The target was holo-[acyl-carrier-protein] synthase from Negativicutes.

Target sequence: MIIGTGIDIIEIDRIKAAIIRQSFVERVFTLSERQYCESRGLQKASSYAARFAGKEAIMKAFGTGLAGGSLQDIEIFLNDKGCPHVNLSGQFAALARELGVSSIHISLTHAREYAAAQAILWGGK

Starting nanobody, numbered sequentially along the chain: QVQLVEYGGGSVQAGGYLRLSCVASGSTSSINEIGWYRQAPGKERELVASIIFKRSIYYADSVKGRFTISRDNAKNTVYLQMNSLKPEDTAVYYCAADTLDSGGELYWGQGTQVTVSS

The two are predicted to dock like this:
Amino acid sequence: MIIGTGIDIIEIDRIKAAIIRQSFVERVFTLSERQYCESRGLQKASSYAARFAGKEAIMKAFGTGLAGGSLQDIEIFLNDKGCPHVNLSGQFAALARELGVSSIHISLTHAREYAAAQAILWGGK
Amino acid sequence: QVQLVEYGGGSVQAGGYLRLSCVASGSTSSINEIGWYRQAPGKERELVASIIFKRSIYYADSVKGRFTISRDNAKNTVYLQMNSLKPEDTAVYYCAADTLDSGGELYWGQGTQVTVSS
Repeated sequence: MIIGTGIDIIEIDRIKAAIIRQSFVERVFTLSERQYCESRGLQKASSYAARFAGKEAIMKAFGTGLAGGSLQDIEIFLNDKGCPHVNLSGQFAALARELGVSSIHISLTHAREYAAAQAILWGGK
Repeated sequence: QVQLVEYGGGSVQAGGYLRLSCVASGSTSSINEIGWYRQAPGKERELVASIIFKRSIYYADSVKGRFTISRDNAKNTVYLQMNSLKPEDTAVYYCAADTLDSGGELYWGQGTQVTVSS
């Protein structure tokens, strides 16, 4: 069953400005996420923005905000086919176990000015 | 284009509490991140807590569970509630903001002294 859903949209220009500061990048994104996004050339800002929207969508799907965790506890990566997947750690992994989440489904997209993400927590019992 | 003014610093004994406020003025709609840094004598300035894109909140590990950041958008004010204060929290506390157009530079307030005695 669906345990939770979330959606988020963000202006790519806001992320483009924020990622100039290395301390912001390091607080929000995992090393793996940074390595991928930094390799994207002209798509660097949109790749970061989509992942930020993805993390926000996951938090909305849980309905708890950070709940003592970190944005790095929600890692978004692409599989061999380029499909986005989520790896949870820390407080979000614990919350997922408590709620009986068996799978997380995420979709990322961007247009010229905006990035968006949708998340579904699936499971229960 | 953004001005930040801090209020609420002072002296308290360990275990006490203080609430800082930061009043933002000017082009406040361009703020991407706003929060609190602190600098103890002889130390580098460190980020304590911030609000990112009016949504996500960051806390440094040293203050999690003791400090709470919040905002009142109607007053363009960001608060830092500091509970269970320790002598290690003694520092000058600065409000700082990153904006869409700042090019990676932060706007800074003038700072307010917080002193926590044993």

Nothing was measured in the laboratory, and every structure and outcome below is a computed prediction.

The tyrosine 58 to asparagine mutant of the binder was predicted to lose much of its affinity. Tyr58, in CDR2, had rested against the target's Arg27, whereas the mutant could not be placed on the target with confidence. An aromatic ring offers a broad face to an arginine side chain, and a small polar amide was probably a poor replacement for that surface.

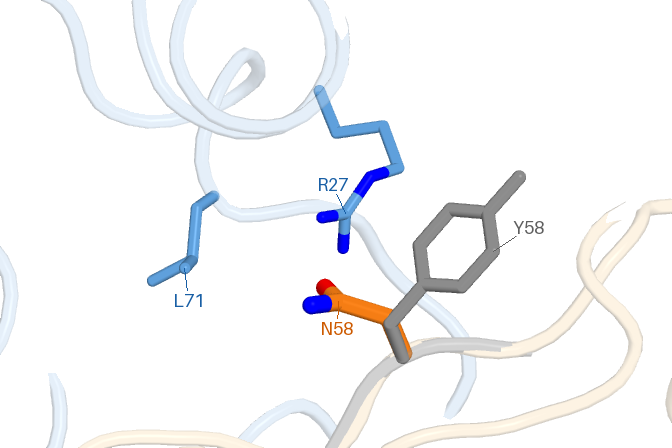
Tyrosine 58 to asparagine, laid onto the earlier pose near the target's Arg27 and Leu71, with the old side chain gray, the new one orange and target residues blue. Only one of the repeated predictions is pictured each time, with dashes for its possible hydrogen bonds; the text follows the consensus of the predictions, so the two can differ.

With serine 50 to glutamine, in CDR2, the modelled association with the target seemed to hold. Ser50 had only grazed the target's Arg27, and the longer glutamine formed a hydrogen bond with it. Elsewhere, the binder's Glu33 gained contact with the target's Phe24 while its Ile52 lost it, and its Lys54 came close to the like-charged target residue Arg14. These gains and costs may have cancelled, and the substitution was not retained.

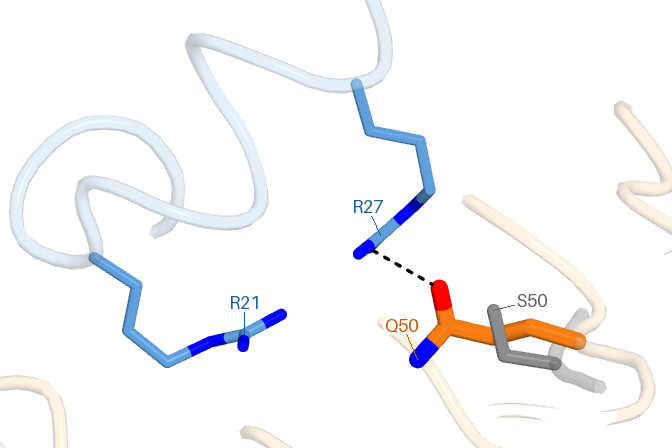
Serine 50 to glutamine, with the target's Arg21 and Arg27.

For the binder carrying glycine 104 to alanine, the predicted association was strongly disfavored relative to the baseline. Gly104, in CDR3, had lain at the margin of the target's Ile20 and Arg21, and the mutant yielded no reliable complex. Such light contact did not explain the loss. Glycine can adopt backbone conformations that other residues disfavor, and the loop may have depended on one.

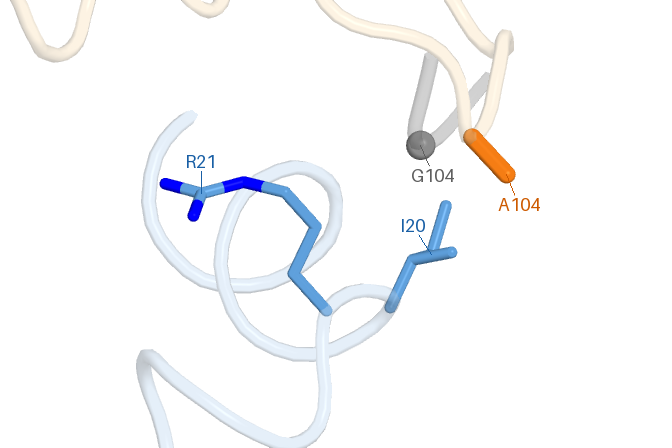
Glycine 104 to alanine, laid onto the earlier pose beside the target's Ile20 and Arg21.

According to the model, asparagine 32 to aspartate probably impaired recognition of the target severely. Asn32, in CDR1, had packed against the target's Arg14 and formed hydrogen bonds with both its backbone and its side chain. With aspartate, the binder's position became uncertain. Although a negative charge might seem suited to arginine, aspartate lacks the amide that lets asparagine donate a hydrogen bond to a backbone carbonyl, and that ability may have mattered more.

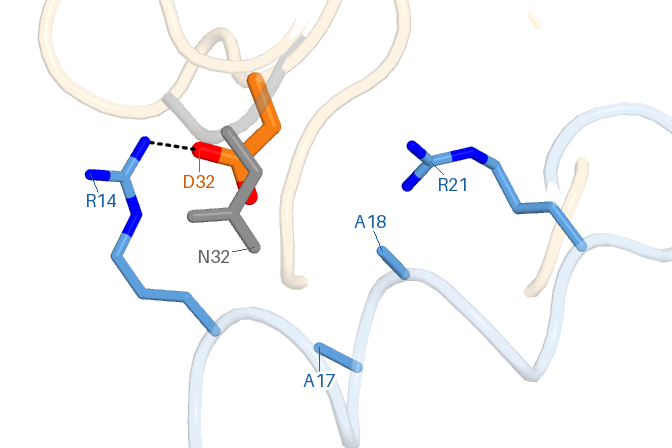
Asparagine 32 to aspartate, with the target's Arg14, Ala17, Ala18 and Arg21.

In short, isoleucine 52 to proline was predicted to make binding far worse. Ile52, in CDR2, had sat against the target's Phe24 and Phe52, and no dependable arrangement emerged for the mutant. Proline presumably could not reach these aromatic rings as the branched hydrocarbon did, and it may also have distorted the backbone.

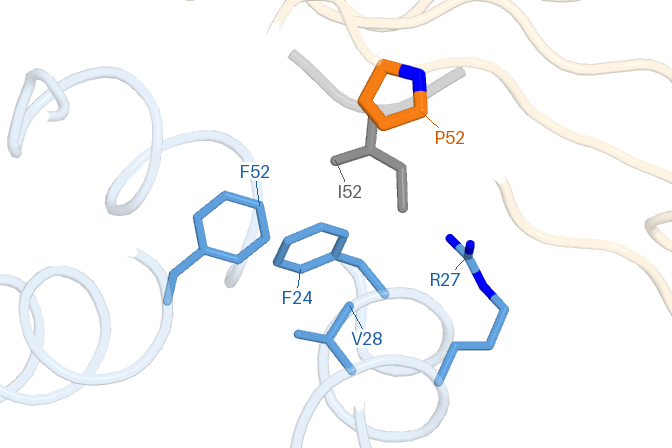
Isoleucine 52 to proline, laid onto the earlier pose among the target's Phe24, Arg27, Val28 and Phe52.

The leucine 100 to isoleucine mutant gained predicted affinity. Leu100, in CDR3, had packed against the target's Arg14, and isoleucine kept that contact while also reaching the neighboring Asp13. The two side chains are isomers, so the benefit probably came from shape: branching nearer the backbone may have fitted this helical surface better. The mutant became the baseline.

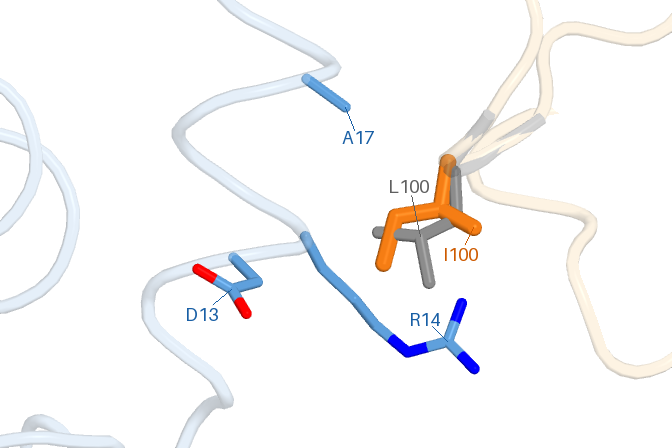
Leucine 100 to isoleucine, with the target's Asp13, Arg14 and Ala17.

With glycine 104 to serine, the modelled association seemed to deteriorate sharply. The glycine's slight contact with the target's Ile20 and Arg21 gave way to a complex that could not be confidently defined. A small polar side chain thus fared like a small nonpolar one, consistent with CDR3 needing the backbone freedom of glycine.

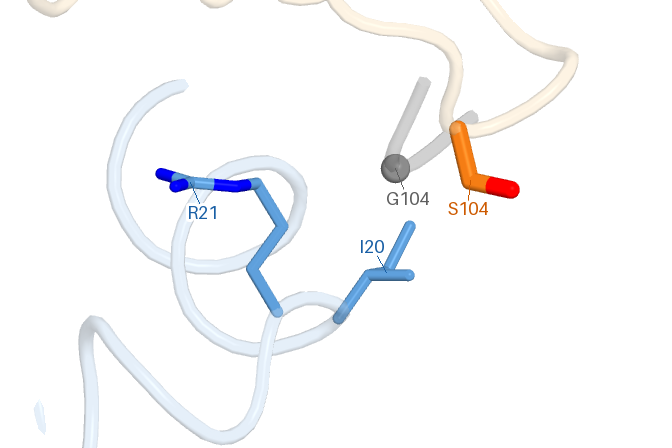
Glycine 104 to serine, laid onto the earlier pose beside the target's Ile20 and Arg21.

For the binder carrying arginine 55 to histidine, the predicted association was favored over the baseline. Arg55, in CDR2, had formed a salt bridge with the target's Asp8 and packed against Glu56. Histidine gave up both, only brushing the target's Glu56, Lys60, Gly65 and Leu66, but the binder's adjacent Ser56 gained a backbone hydrogen bond with the target's Glu56. A compact, largely uncharged ring may have let the loop settle better than a long cation near Lys60 did. The substitution was carried forward alongside Ile100 in the new baseline.

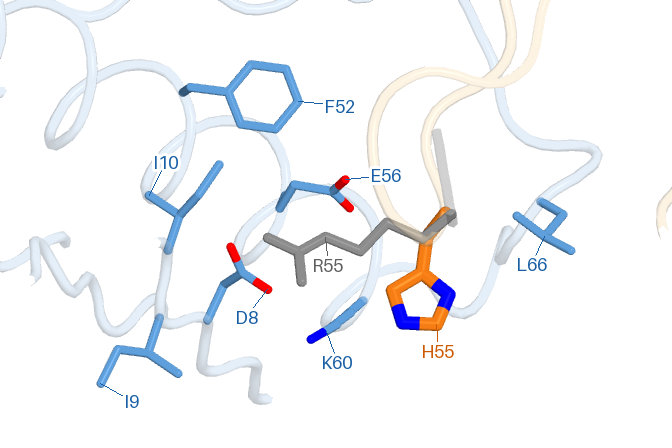
Arginine 55 to histidine, with target residues including Asp8, Glu56, Lys60 and Leu66.

According to the model, threonine 28 to isoleucine probably left recognition of the target intact. Neither residue at this CDR1 position made persistent contact with the target, so the added hydrophobic surface apparently had nothing to bury itself against. The baseline was unchanged.

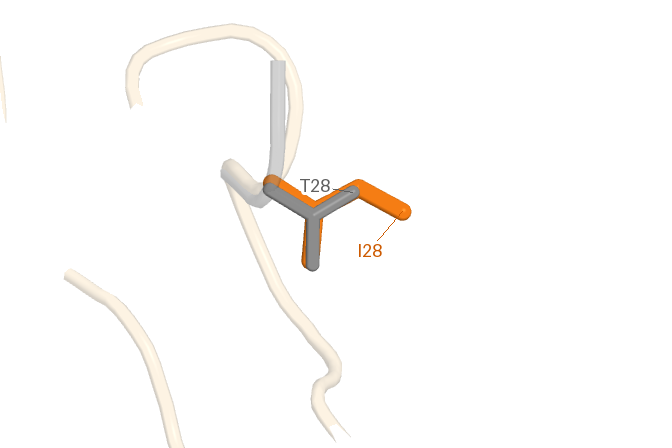
Threonine 28 to isoleucine, with no target residue close enough to be drawn.

In short, tyrosine 58 to isoleucine was predicted to make binding worse. Isoleucine preserved the tyrosine's contact with the target's Arg27 and added one with Leu71, but the binder's neighboring Ile57 lost its packing against the target's Leu66. Hydrophobic bulk appeared to serve better than asparagine had, yet a branched side chain may have been unable to reproduce the fit of a flat ring. Tyrosine was kept.

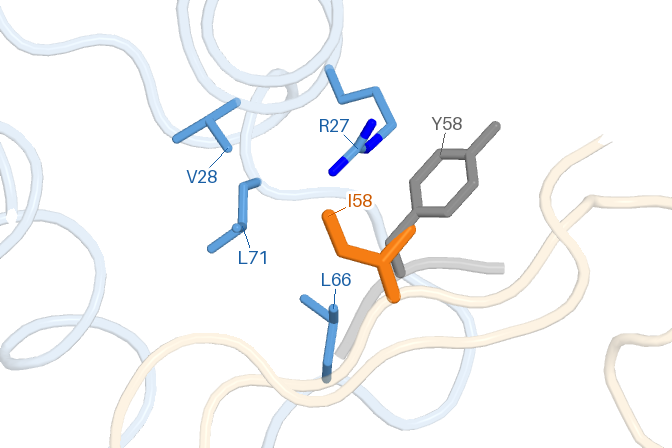
Tyrosine 58 to isoleucine, with the target's Arg27, Val28, Leu66 and Leu71.

The tyrosine 58 to lysine mutant suffered a large loss of predicted affinity. Where tyrosine had lain against the target's Arg27, lysine left the binder without a well-defined position. It removed the ring and introduced a positive charge where it would face another. Together, the substitutions at this site suggested a preference for a large, uncharged and ideally aromatic residue.

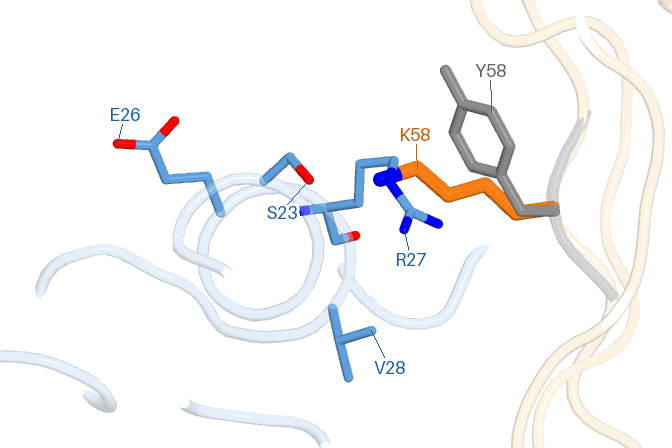
Tyrosine 58 to lysine, laid onto the earlier pose near the target's Ser23, Glu26, Arg27 and Val28.

With glycine 104 to tyrosine, the modelled association seemed to deteriorate. Unlike the glycine, tyrosine packed against the target's Ile20 and formed a backbone hydrogen bond with Arg21. That arginine also changed partners within the binder, gaining a salt bridge with Asp98 and a backbone hydrogen bond with Gly103, but losing its salt bridge with Glu33 and its hydrogen bond with Tyr37. The binder's Ile57 also left the target's Leu66.

Because tyrosine cost less than alanine or serine had, simple crowding was an unlikely explanation at this position. Its new contacts may instead have partly repaid the loss of glycine's flexibility.

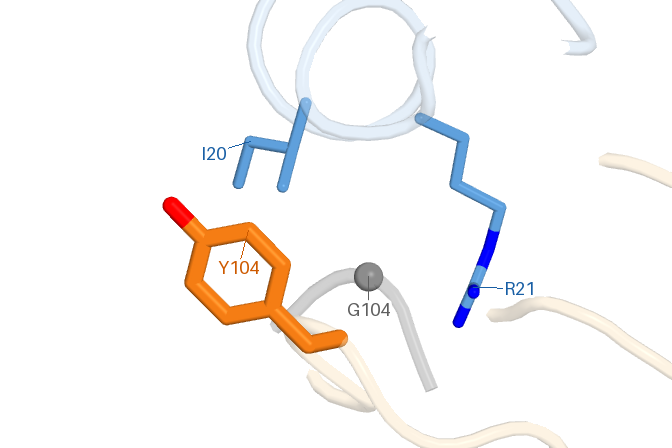
Glycine 104 to tyrosine, with the target's Ile20 and Arg21.

For the binder carrying asparagine 32 to tryptophan, the predicted association was heavily disfavored relative to the baseline. Tryptophan packed against the target's Ala18 and Phe24, but the asparagine's bonds to Arg14 disappeared, as did the backbone hydrogen bond from the binder's Ser29 to that residue. The target's Arg21 again exchanged the binder's Glu33 and Tyr37 for partners in CDR3, here Asp98 and the Gly104 backbone. New hydrophobic contact apparently could not replace the polar attachment of CDR1 to Arg14.

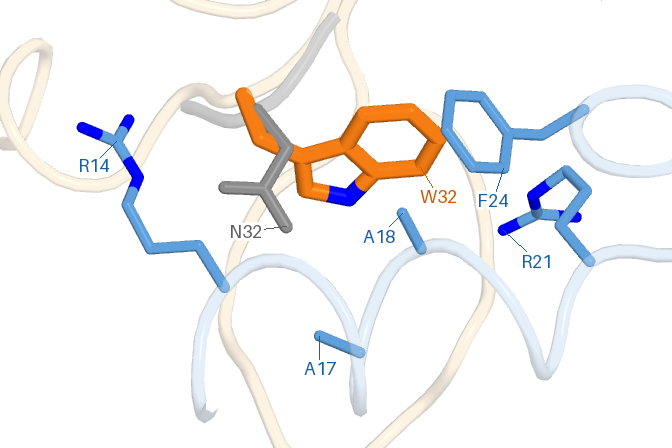
Asparagine 32 to tryptophan, with the target's Arg14, Ala17, Ala18, Arg21 and Phe24.

According to the model, serine 29 to aspartate probably preserved recognition of the target. Both residues at this CDR1 position made a backbone hydrogen bond with the target's Arg14. A main-chain interaction can survive a change of side chain, and the added carboxylate formed no salt bridge. Serine remained in the baseline.

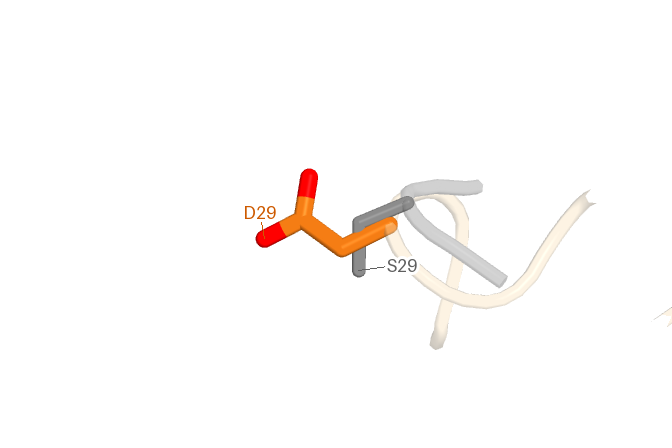
Serine 29 to aspartate, shown without target residues because none was close enough to be drawn.

In short, isoleucine 52 to serine was predicted to weaken binding greatly. The isoleucine had packed against the target's Phe24 and Phe52, and the mutant had no trustworthy placement. Since serine lacks proline's backbone constraint, the shared outcome pointed to the loss of well-shaped hydrophobic bulk as the likely common cause.

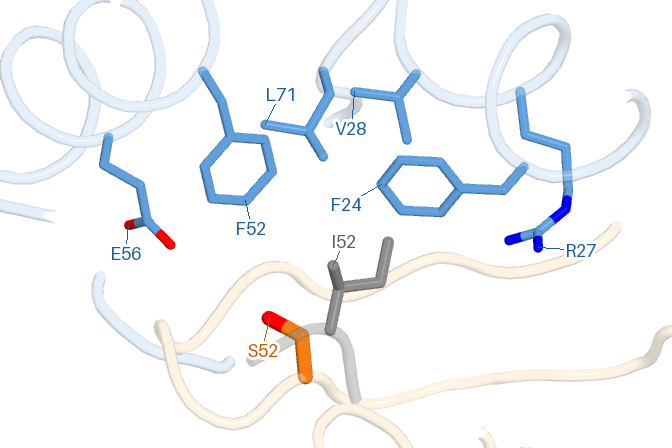
Isoleucine 52 to serine, laid onto the earlier pose among target residues including Phe24, Val28, Phe52 and Leu71.

The serine 56 to lysine mutant lost a great deal of predicted affinity. The binder's Ser56, in CDR2, had hydrogen-bonded to the target's Glu56 through both backbone and side chain, and had touched Leu71. Lysine replaced these interactions with a salt bridge to Glu56 and packing against Glu56 and Met59, while the binder's Ile52 lost contact with the target's Phe52. The longer side chain may have pushed CDR2 away from the aromatic patch, at a cost that charge pairing did not recover.

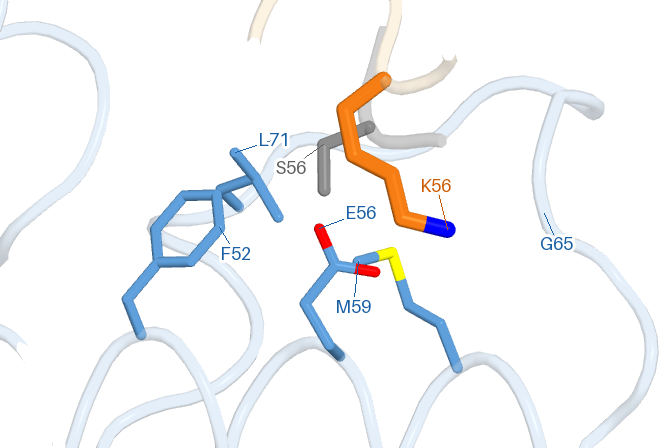
Serine 56 to lysine, with the target's Phe52, Glu56, Met59, Gly65 and Leu71.

With histidine 55 to lysine, the modelled association seemed to deteriorate markedly. Histidine had lain lightly against the target's Glu56, Lys60, Gly65 and Leu66, whereas lysine formed a salt bridge with Glu26, on a different part of the surface, suggesting that the binder had shifted. The binder's Ser56 lost its backbone hydrogen bond with the target's Glu56, and the target's Arg21 gained a salt bridge with the binder's Asp98 but lost its bond to Tyr37. Like arginine, lysine ranked below histidine, consistent with long cations being poorly suited to this position.

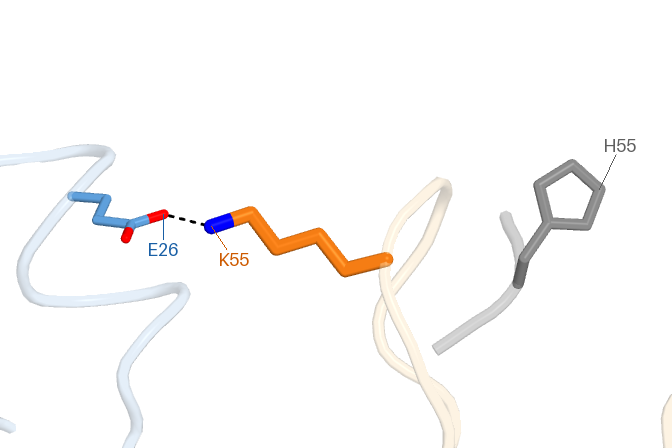
Histidine 55 to lysine, with the old binder laid onto the new pose beside the target's Glu26.

The best design overall combined leucine 100 to isoleucine with arginine 55 to histidine. It was predicted to bind far better than the starting nanobody, and its interface was modelled with confidence.

Final sequence: QVQLVEYGGGSVQAGGYLRLSCVASGSTSSINEIGWYRQAPGKERELVASIIFKHSIYYADSVKGRFTISRDNAKNTVYLQMNSLKPEDTAVYYCAADTIDSGGELYWGQGTQVTVSS

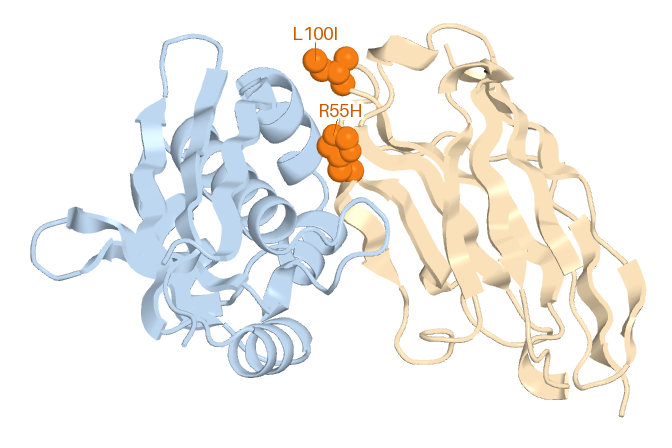
The whole final complex, with the target pale blue, the binder pale orange and the substituted His55 and Ile100 side chains as orange spheres.

The predictions favored a binder that covered the target's Phe24 and Phe52 with hydrophobic side chains, supplied by Ile52 and by Phe53, which was never varied and also reached the target's Ile10, Arg14, Ile15 and Ala18. The target's Arg14 was best met by the amide of Asn32, backbone hydrogen bonds from Ser29 and Ile31, and the branched Ile100. The target's Arg27 was suited by the aromatic Tyr58, with Leu47 alongside, and both Arg27 and Arg21 paired with the acidic Glu33, while Arg21 also bonded to Tyr37. Near the target's Glu56, the favored residues were a small hydrogen-bonding serine at binder position 56 and a compact histidine at 55. Glycine was preferred at binder position 104, whereas positions 28, 29 and 50 each tolerated the one substitution tried.

The predictions argued against shrinking the binder's hydrophobic residue at 52, removing the ring at 58, replacing the amide at 32, adding a side chain at 104, and placing lysine at 55, 56 or 58. New salt bridges and extra packing were repeatedly disfavored when they came at the expense of established contacts.